A nanobody against a helix-turn-helix protein from Paenibacillaceae

The starting design was a nanobody whose three CDR loops lay across the helices of its target, a helix-turn-helix conjugative transposon-like domain-containing protein from Paenibacillaceae. All structures and binding effects described here were predicted, and none was measured.

Target sequence: MKERRDSLRVLVAAAQSGDQHALMEIVRRFDPLIKKVKRKMIFQEREDLEQEIVEKLIRVILAYDINVPADFTSFRKCIREFVREAVEIRCPSPEETCP

Starting nanobody: QVQLVESGGGSAQPGGSLRLSCAVSGSNIFILSLGWFRQAPGKQRELVARIRNYNGSTNYADSVKGRFTISRDNGWNTVYLQSNSLKPEDSAVYYCNVYFFSQRSIERQDYWGQGTQVTVSS

A model of the two together, with the target as the first chain:
Amino acid sequence: MKERRDSLRVLVAAAQSGDQHALMEIVRRFDPLIKKVKRKMIFQEREDLEQEIVEKLIRVILAYDINVPADFTSFRKCIREFVREAVEIRCPSPEETCP
Amino acid sequence: QVQLVESGGGSAQPGGSLRLSCAVSGSNIFILSLGWFRQAPGKQRELVARIRNYNGSTNYADSVKGRFTISRDNGWNTVYLQSNSLKPEDSAVYYCNVYFFSQRSIERQDYWGQGTQVTVSS
Repeated sequence: MKERRDSLRVLVAAAQSGDQHALMEIVRRFDPLIKKVKRKMIFQEREDLEQEIVEKLIRVILAYDINVPADFTSFRKCIREFVREAVEIRCPSPEETCP
Repeated sequence: QVQLVESGGGSAQPGGSLRLSCAVSGSNIFILSLGWFRQAPGKQRELVARIRNYNGSTNYADSVKGRFTISRDNGWNTVYLQSNSLKPEDSAVYYCNVYFFSQRSIERQDYWGQGTQVTVSS
């Protein structure tokens, strides 16, 4: 995976330099995760949660220190932690509102 | 700086069609979604249609489903609203809305067009 690491670092650097397509390509790679999480939520919460995840992704990408090795696993961990917290805020009792 | 150029409004007869366009330009912005809202006199502004840039997904108001279609260009900077089977109740000022992050502030912002009148005769 040297090629994947270089590709992600290149995309992050381009995004931080203002390349909209590079930024959205990184976000698009999280589309499967976003869809999986949305399906766990009631319909009325899905769009708000999707928007929060996308905003968090953009903040993480734009704030990332590119002098540290970038890999997709680190981004996934950060986003999964955020998703867990965002779900807990919306569903304080796991039996009532979250499928 | 962000600029919006709206076009395509005007008058139509019932059953007619109009196509609205909104071209967005600006440096150092990341466009998250593009869409259209409308406001009739004495009513609150309401969403008509929106498209998300990262995956192309769309949302429509129930009142326009099946009649209106939102699309975007390959560059993700221009959004179109094809408005078919127009009704008098579609008469309103239509506003382009752009939802974006500024690279400088890393903050979510939105920007609104000046609005374009759509009038469907009764």

Numbering runs sequentially along each chain, without an antibody scheme. CDR1 rested near target Gln20 and Leu23. CDR2 set Tyr54 against a partly hydrophobic patch and Arg52 against target Glu50, while CDR3 covered target Glu55, Ile58, Arg59 and Leu62. Each candidate carried swaps in the nanobody and was compared with the reference, the best design up to that point.

The first candidate was Phe30Asn/Phe101Ile/Ile106Leu. Phe30 had touched target Gly18, Gln20, Leu23 and Leu62, Phe101 target Glu55, Ile58 and Arg59, and Ile106 target Arg59 and Leu62. It ranked better and became the reference. Asn30 kept only Leu23, and Ile101 lost Arg59. Leu106 gained a backbone hydrogen bond to Arg59, and Gln103 one to the backbone of target Ala15, which may have offset the reduced packing.

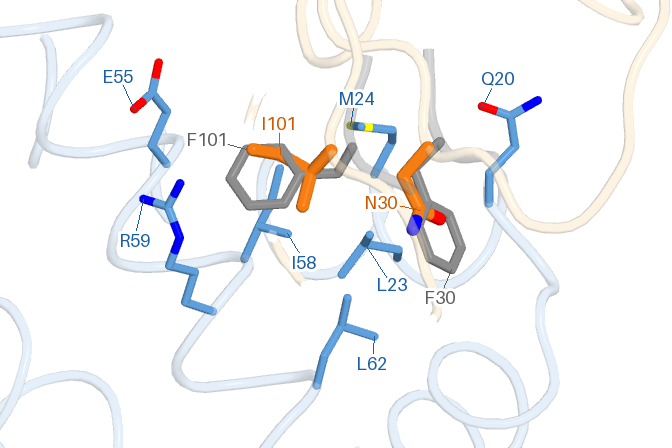
Phe30Asn and Phe101Ile near target Leu23, Ile58 and Arg59, with old side chains gray, new ones orange and target residues blue. Throughout, dashed lines are the polar contacts of just the one model drawn; some don't hold up in repeat predictions, and the text doesn't count them.

In Asn28Gly/Asn53Val/Tyr99Glu, the outgoing Asn28 had no steady contact, Asn53 grazed target Met24, and Tyr99 hydrogen-bonded to target Gln51 and Glu55. The candidate ranked worse. Val53 packed against Met24, but Glu99 held only Gln51, and Arg52 lost its salt bridge to target Glu50. An added carboxylate probably suited this acidic surface poorly.

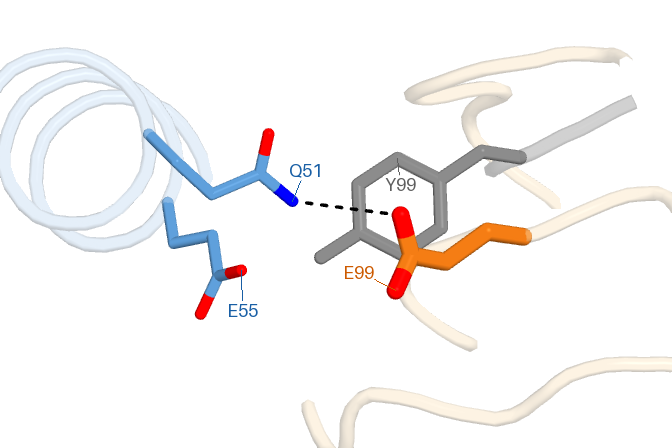
Tyr99Glu beside target Gln51 and Glu55.

Arg52Lys/Asn59His/Ile101Val replaced an arginine paired with target Glu47 and Glu50, an asparagine brushing Glu47, and an isoleucine lying on target Glu55 and Ile58. It ranked below the reference. His59 leaned on Glu47 and Val101 kept both contacts. Lys52 retained the salt bridges, but lost a hydrogen bond to target Gln51 and approached the like charge of target Lys38, so charge alone may not replace arginine.

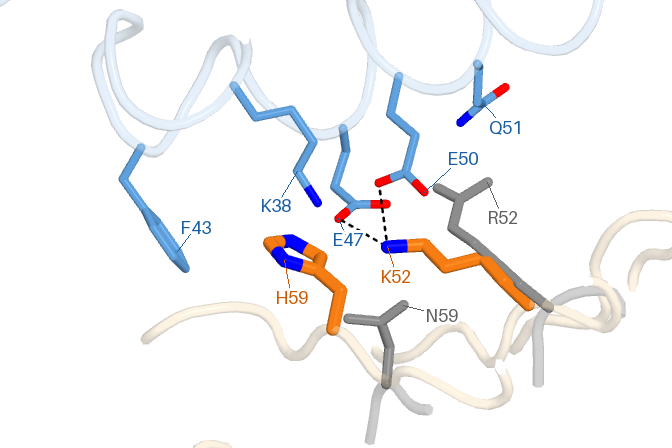
Arg52Lys and Asn59His with target Lys38, Glu47, Glu50 and Gln51.

Next came Ile31Val/Tyr54Gly/Arg108Leu. The backbone of Ile31 had bonded to target Gln20, and Arg108 had paired with target Glu55. Tyr54 had touched target Met24, Val27, Asp31, Ile34 and Val54 and hydrogen-bonded to Glu50. The ranking was far worse, with no reliable placement on the target. Removing both a broad aromatic contact and a salt bridge plausibly left too little to fix the pose.

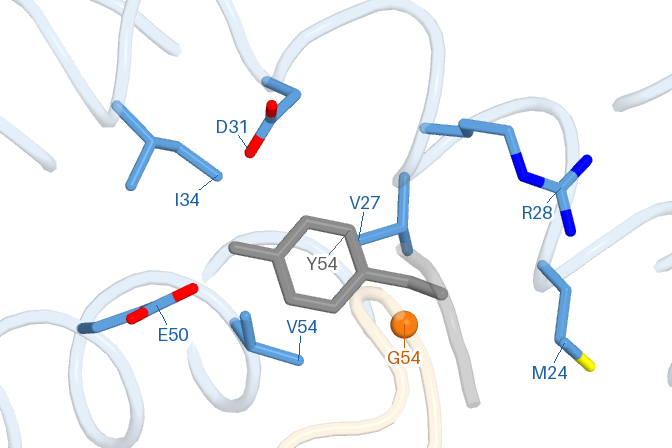
Tyr54Gly among target Val27, Ile34, Glu50 and Val54.

Ile31Arg/Ile101Ala/Glu107Ala involved the same link to target Gln20, the packing of Ile101 on target Glu55 and Ile58, and a faint touch of Glu107 on target Arg59. This too ranked far worse, and the docking was uncertain. Alanine may have been too small to cover Ile58, though the other swaps could share the blame.

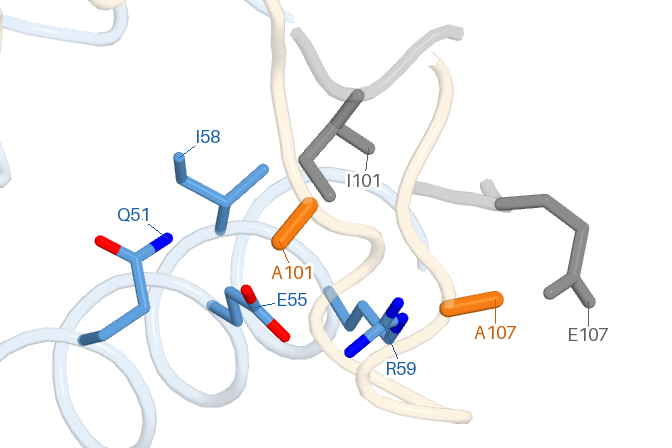
Ile101Ala and Glu107Ala, laid onto the earlier pose, near target Glu55, Ile58 and Arg59.

With Asn53Phe/Tyr99Asn/Ile101Lys, the residues exchanged had met target Met24 faintly, Gln51 and Glu55 through hydrogen bonds, and Glu55 and Ile58 through packing, respectively. A far worse ranking followed, and no dependable pose emerged. Lysine's charge may have been unwelcome over the hydrophobic Ile58 and close to target Arg59.

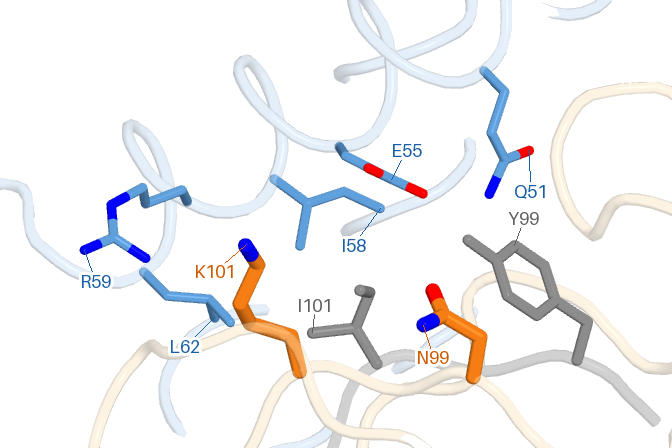
Ile101Lys and Tyr99Asn near target Gln51, Glu55, Ile58 and Arg59.

Tyr99Arg/Ile101Phe/Glu107Arg lay wholly in CDR3, where Tyr99 bonded to target Gln51 and Glu55, Ile101 covered target Glu55 and Ile58, and Glu107 skimmed target Arg59. It ranked better and took over as the reference. The restored Phe101 reached Arg59 again, while Arg99 and Arg107 only brushed Gln51 and Glu55, respectively. Wider packing and a more positive loop facing acidic residues could both have helped.

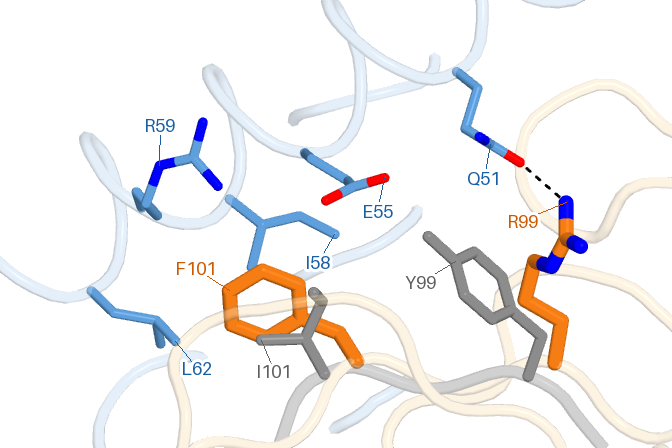
Ile101Phe and Tyr99Arg with target Gln51, Glu55, Ile58 and Arg59.

Ile31Gln/Tyr54Leu/Arg108Gln altered the residues holding target Gln20, the patch around target Val27, and target Gln51 and Glu55. It ranked far worse and could not be placed with confidence. Leucine lacks tyrosine's ring and hydroxyl, and glutamine cannot form a salt bridge, so two anchors were probably weakened together.

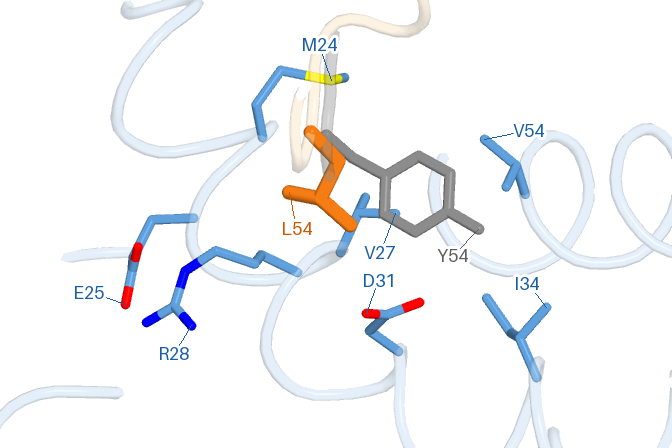
Tyr54Leu, laid onto the earlier pose, near target Val27, Asp31 and Ile34.

Before Tyr54His/Asn55Ser/Phe101Pro, Tyr54 occupied that same patch, Asn55 hydrogen-bonded to target Asp31, and Phe101 spanned target Glu55, Ile58 and Arg59. The candidate ranked far worse, again without a trustworthy pose. All three replacements were smaller, and proline may also have distorted CDR3.

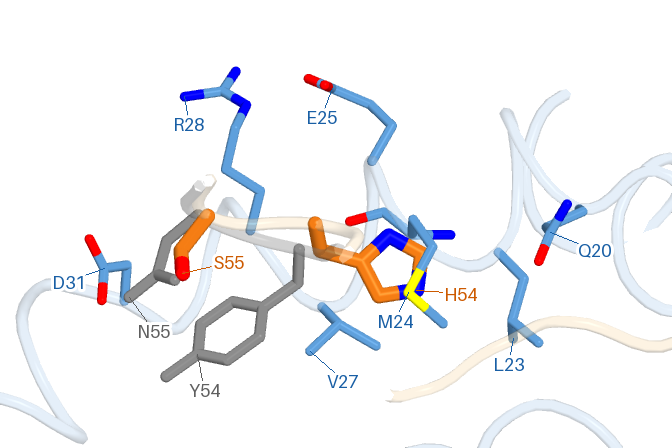
Tyr54His and Asn55Ser, laid onto the earlier pose, near target Met24, Val27 and Asp31.

Tyr54Trp/Phe101Ile/Arg104Ala changed those two aromatic residues along with an arginine that had no steady contact. It ranked worse. Trp54 kept target Val27, Glu50 and Val54 but lost Asp31 and Ile34, Ile101 held only target Ile58, and Ala104 stayed clear. Arg52 also lost its salt bridge to Glu50, suggesting that the larger ring fitted less well beside it.

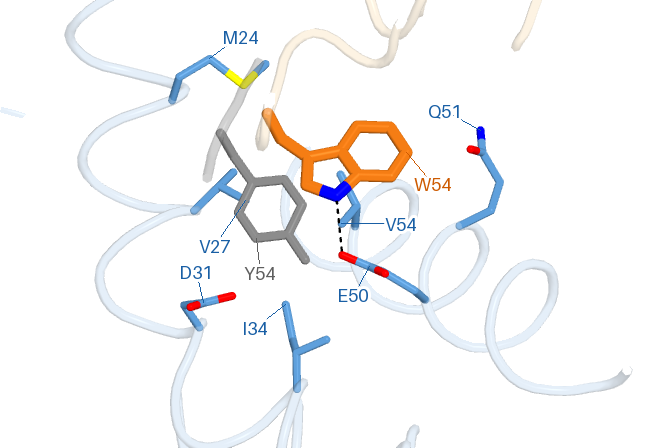
Tyr54Trp among target Val27, Asp31, Ile34, Glu50 and Val54.

In Ile29Leu/Ile31Glu/Arg50Thr, the old Ile29 had grazed target Gln20, Ile31 had bonded to it, and Arg50 had paired with target Glu47. The result ranked far worse. The pose shifted, leaving Leu29 and Glu31 without steady contacts, while Thr50 hydrogen-bonded to Glu47. Losing both the CDR1 hold and a salt bridge may have let the nanobody slide.

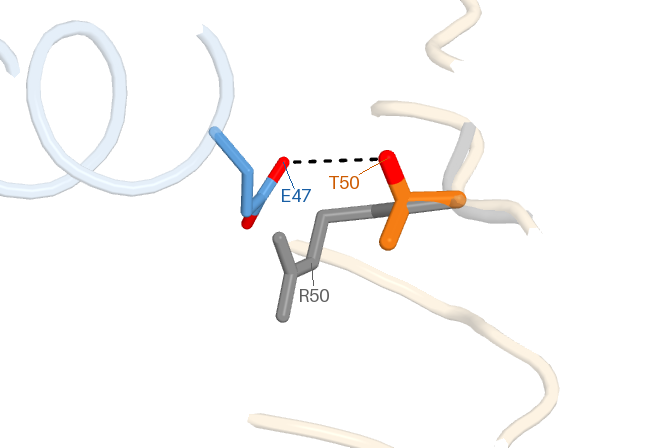
Arg50Thr beside target Glu47, with the old binder laid onto the new pose.

Ile31Leu/Arg99Ile/Arg108Tyr affected the backbone link to target Gln20, a marginal contact with target Gln51, and the bonds from Arg108 to target Glu55. It ranked far worse, and its position on the target was unresolved. Stripping two positive charges from beside Glu55 was a plausible cause.

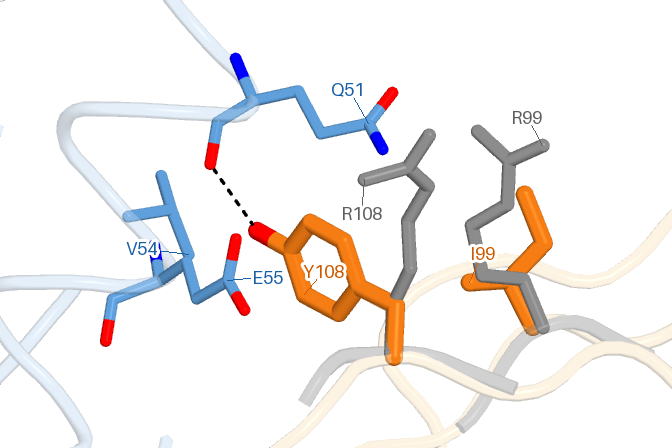
Arg108Tyr and Arg99Ile near target Gln51, Val54 and Glu55.

Ile29Ala/Asn30Ile/Leu106Gly exchanged residues that had, in turn, brushed target Gln20, rested on target Leu23, and both packed and backbone-bonded against target Arg59. It ranked better, making it the new reference. Asn28 and Ala29 gained backbone hydrogen bonds to Gln20, and Ile30 covered both Gln20 and Leu23. Gly106 kept its bond, and Arg107 now paired with target Glu55, despite nearing Arg59. Smaller side chains may have let both loops settle closer.

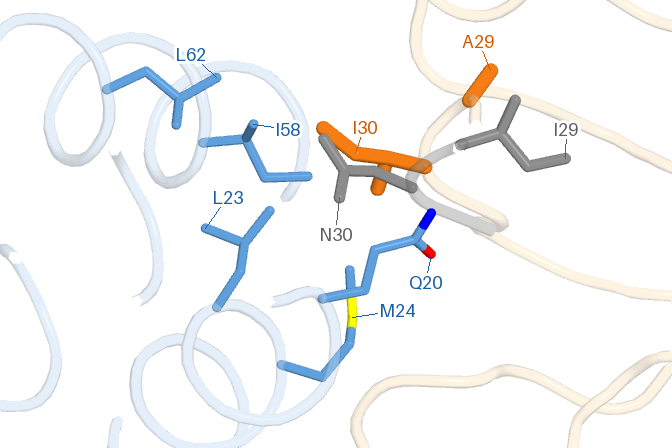
Asn30Ile and Ile29Ala near target Gln20 and Leu23.

Ala29Ile/Asn53Leu/Arg107Glu followed. Ala29 had bonded to target Gln20, Asn53 had rested on target Met24, and Arg107 had formed salt bridges with target Glu52 and Glu55. The candidate ranked worse. Ile29 kept the backbone bond, but Leu53 and Glu107 made no steady contact. The charge reversal probably contributed, as did perhaps the loss of the Asn28 and Ile30 contacts with Gln20.

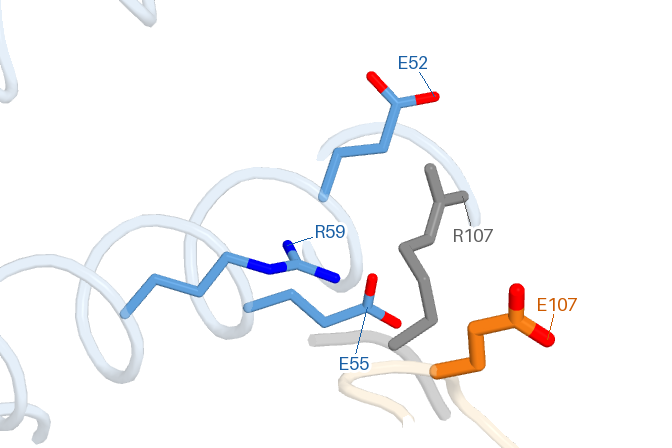
Arg107Glu with target Glu52, Glu55 and Arg59.

In Ile30Leu/Asn53Ile/Phe101Asp, the old residues had packed, respectively, against target Gln20 and Leu23, against Met24, and against Glu55, Ile58 and Arg59. It ranked far worse. Leu30 added Met24 and Ile58, and Ile53 kept Met24. Asp101 paired with Arg59 but sat near the like charge of Glu55 and gave up the ring's packing, probably a poor trade. The backbone bonds from Ile31 and Gly106 also disappeared.

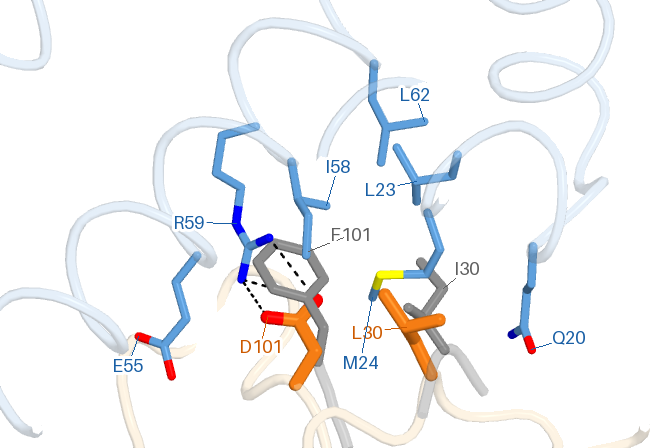
Ile30Leu and Phe101Asp near target Leu23, Glu55, Ile58 and Arg59.

Ile30Gln/Ile31Glu/Arg52His replaced two isoleucines at target Gln20 and the arginine bridging target Glu47 and Glu50. This combination ranked worse. Gln30 kept its packing and added target Met24, but Glu31 lost the Gln20 bond. His52 hydrogen-bonded to Glu47 and formed neither salt bridge, as expected of a mostly neutral side chain. Either loss could explain the decline.

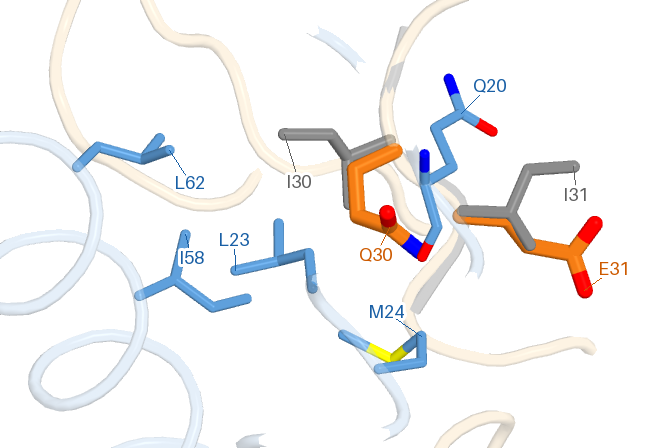
Ile30Gln and Ile31Glu near target Gln20, Leu23 and Met24.

The best design overall was the reference reached with Ile29Ala/Asn30Ile/Leu106Gly. It differed from the start by Ile29Ala/Phe30Ile/Tyr99Arg/Ile106Gly/Glu107Arg, ranked far better, and had a confidently predicted interface.

Final nanobody: QVQLVESGGGSAQPGGSLRLSCAVSGSNAIILSLGWFRQAPGKQRELVARIRNYNGSTNYADSVKGRFTISRDNGWNTVYLQSNSLKPEDSAVYYCNVRFFSQRSGRRQDYWGQGTQVTVSS

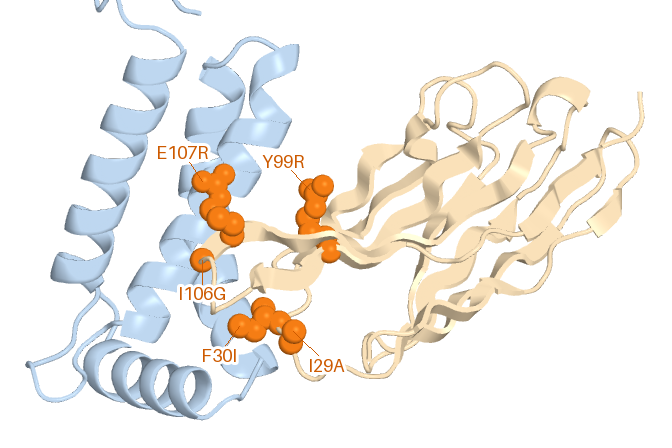
The final complex, target pale blue and binder pale orange, with side chains that differ from the start as orange spheres.

Since swaps always came in threes, the preferences at single positions remained inferences. The predictions favored a CDR1 whose backbone bonded to target Gln20, with a small residue at 29 and isoleucine at 30 and 31. In CDR2 they favored Tyr54 on target Val27, Ile34 and Val54, Asn55 at target Asp31, and Arg52 facing target Glu47 and Glu50. In CDR3 they favored phenylalanine at 101 over target Ile58, with isoleucine tolerated, a backbone bond from 106 to target Arg59, and arginines at 107 and 108 near target Glu55. They argued against acidic residues near the target's glutamates, tiny or charged side chains at 101, and replacing Ile31, Arg52, Tyr54 or Arg108.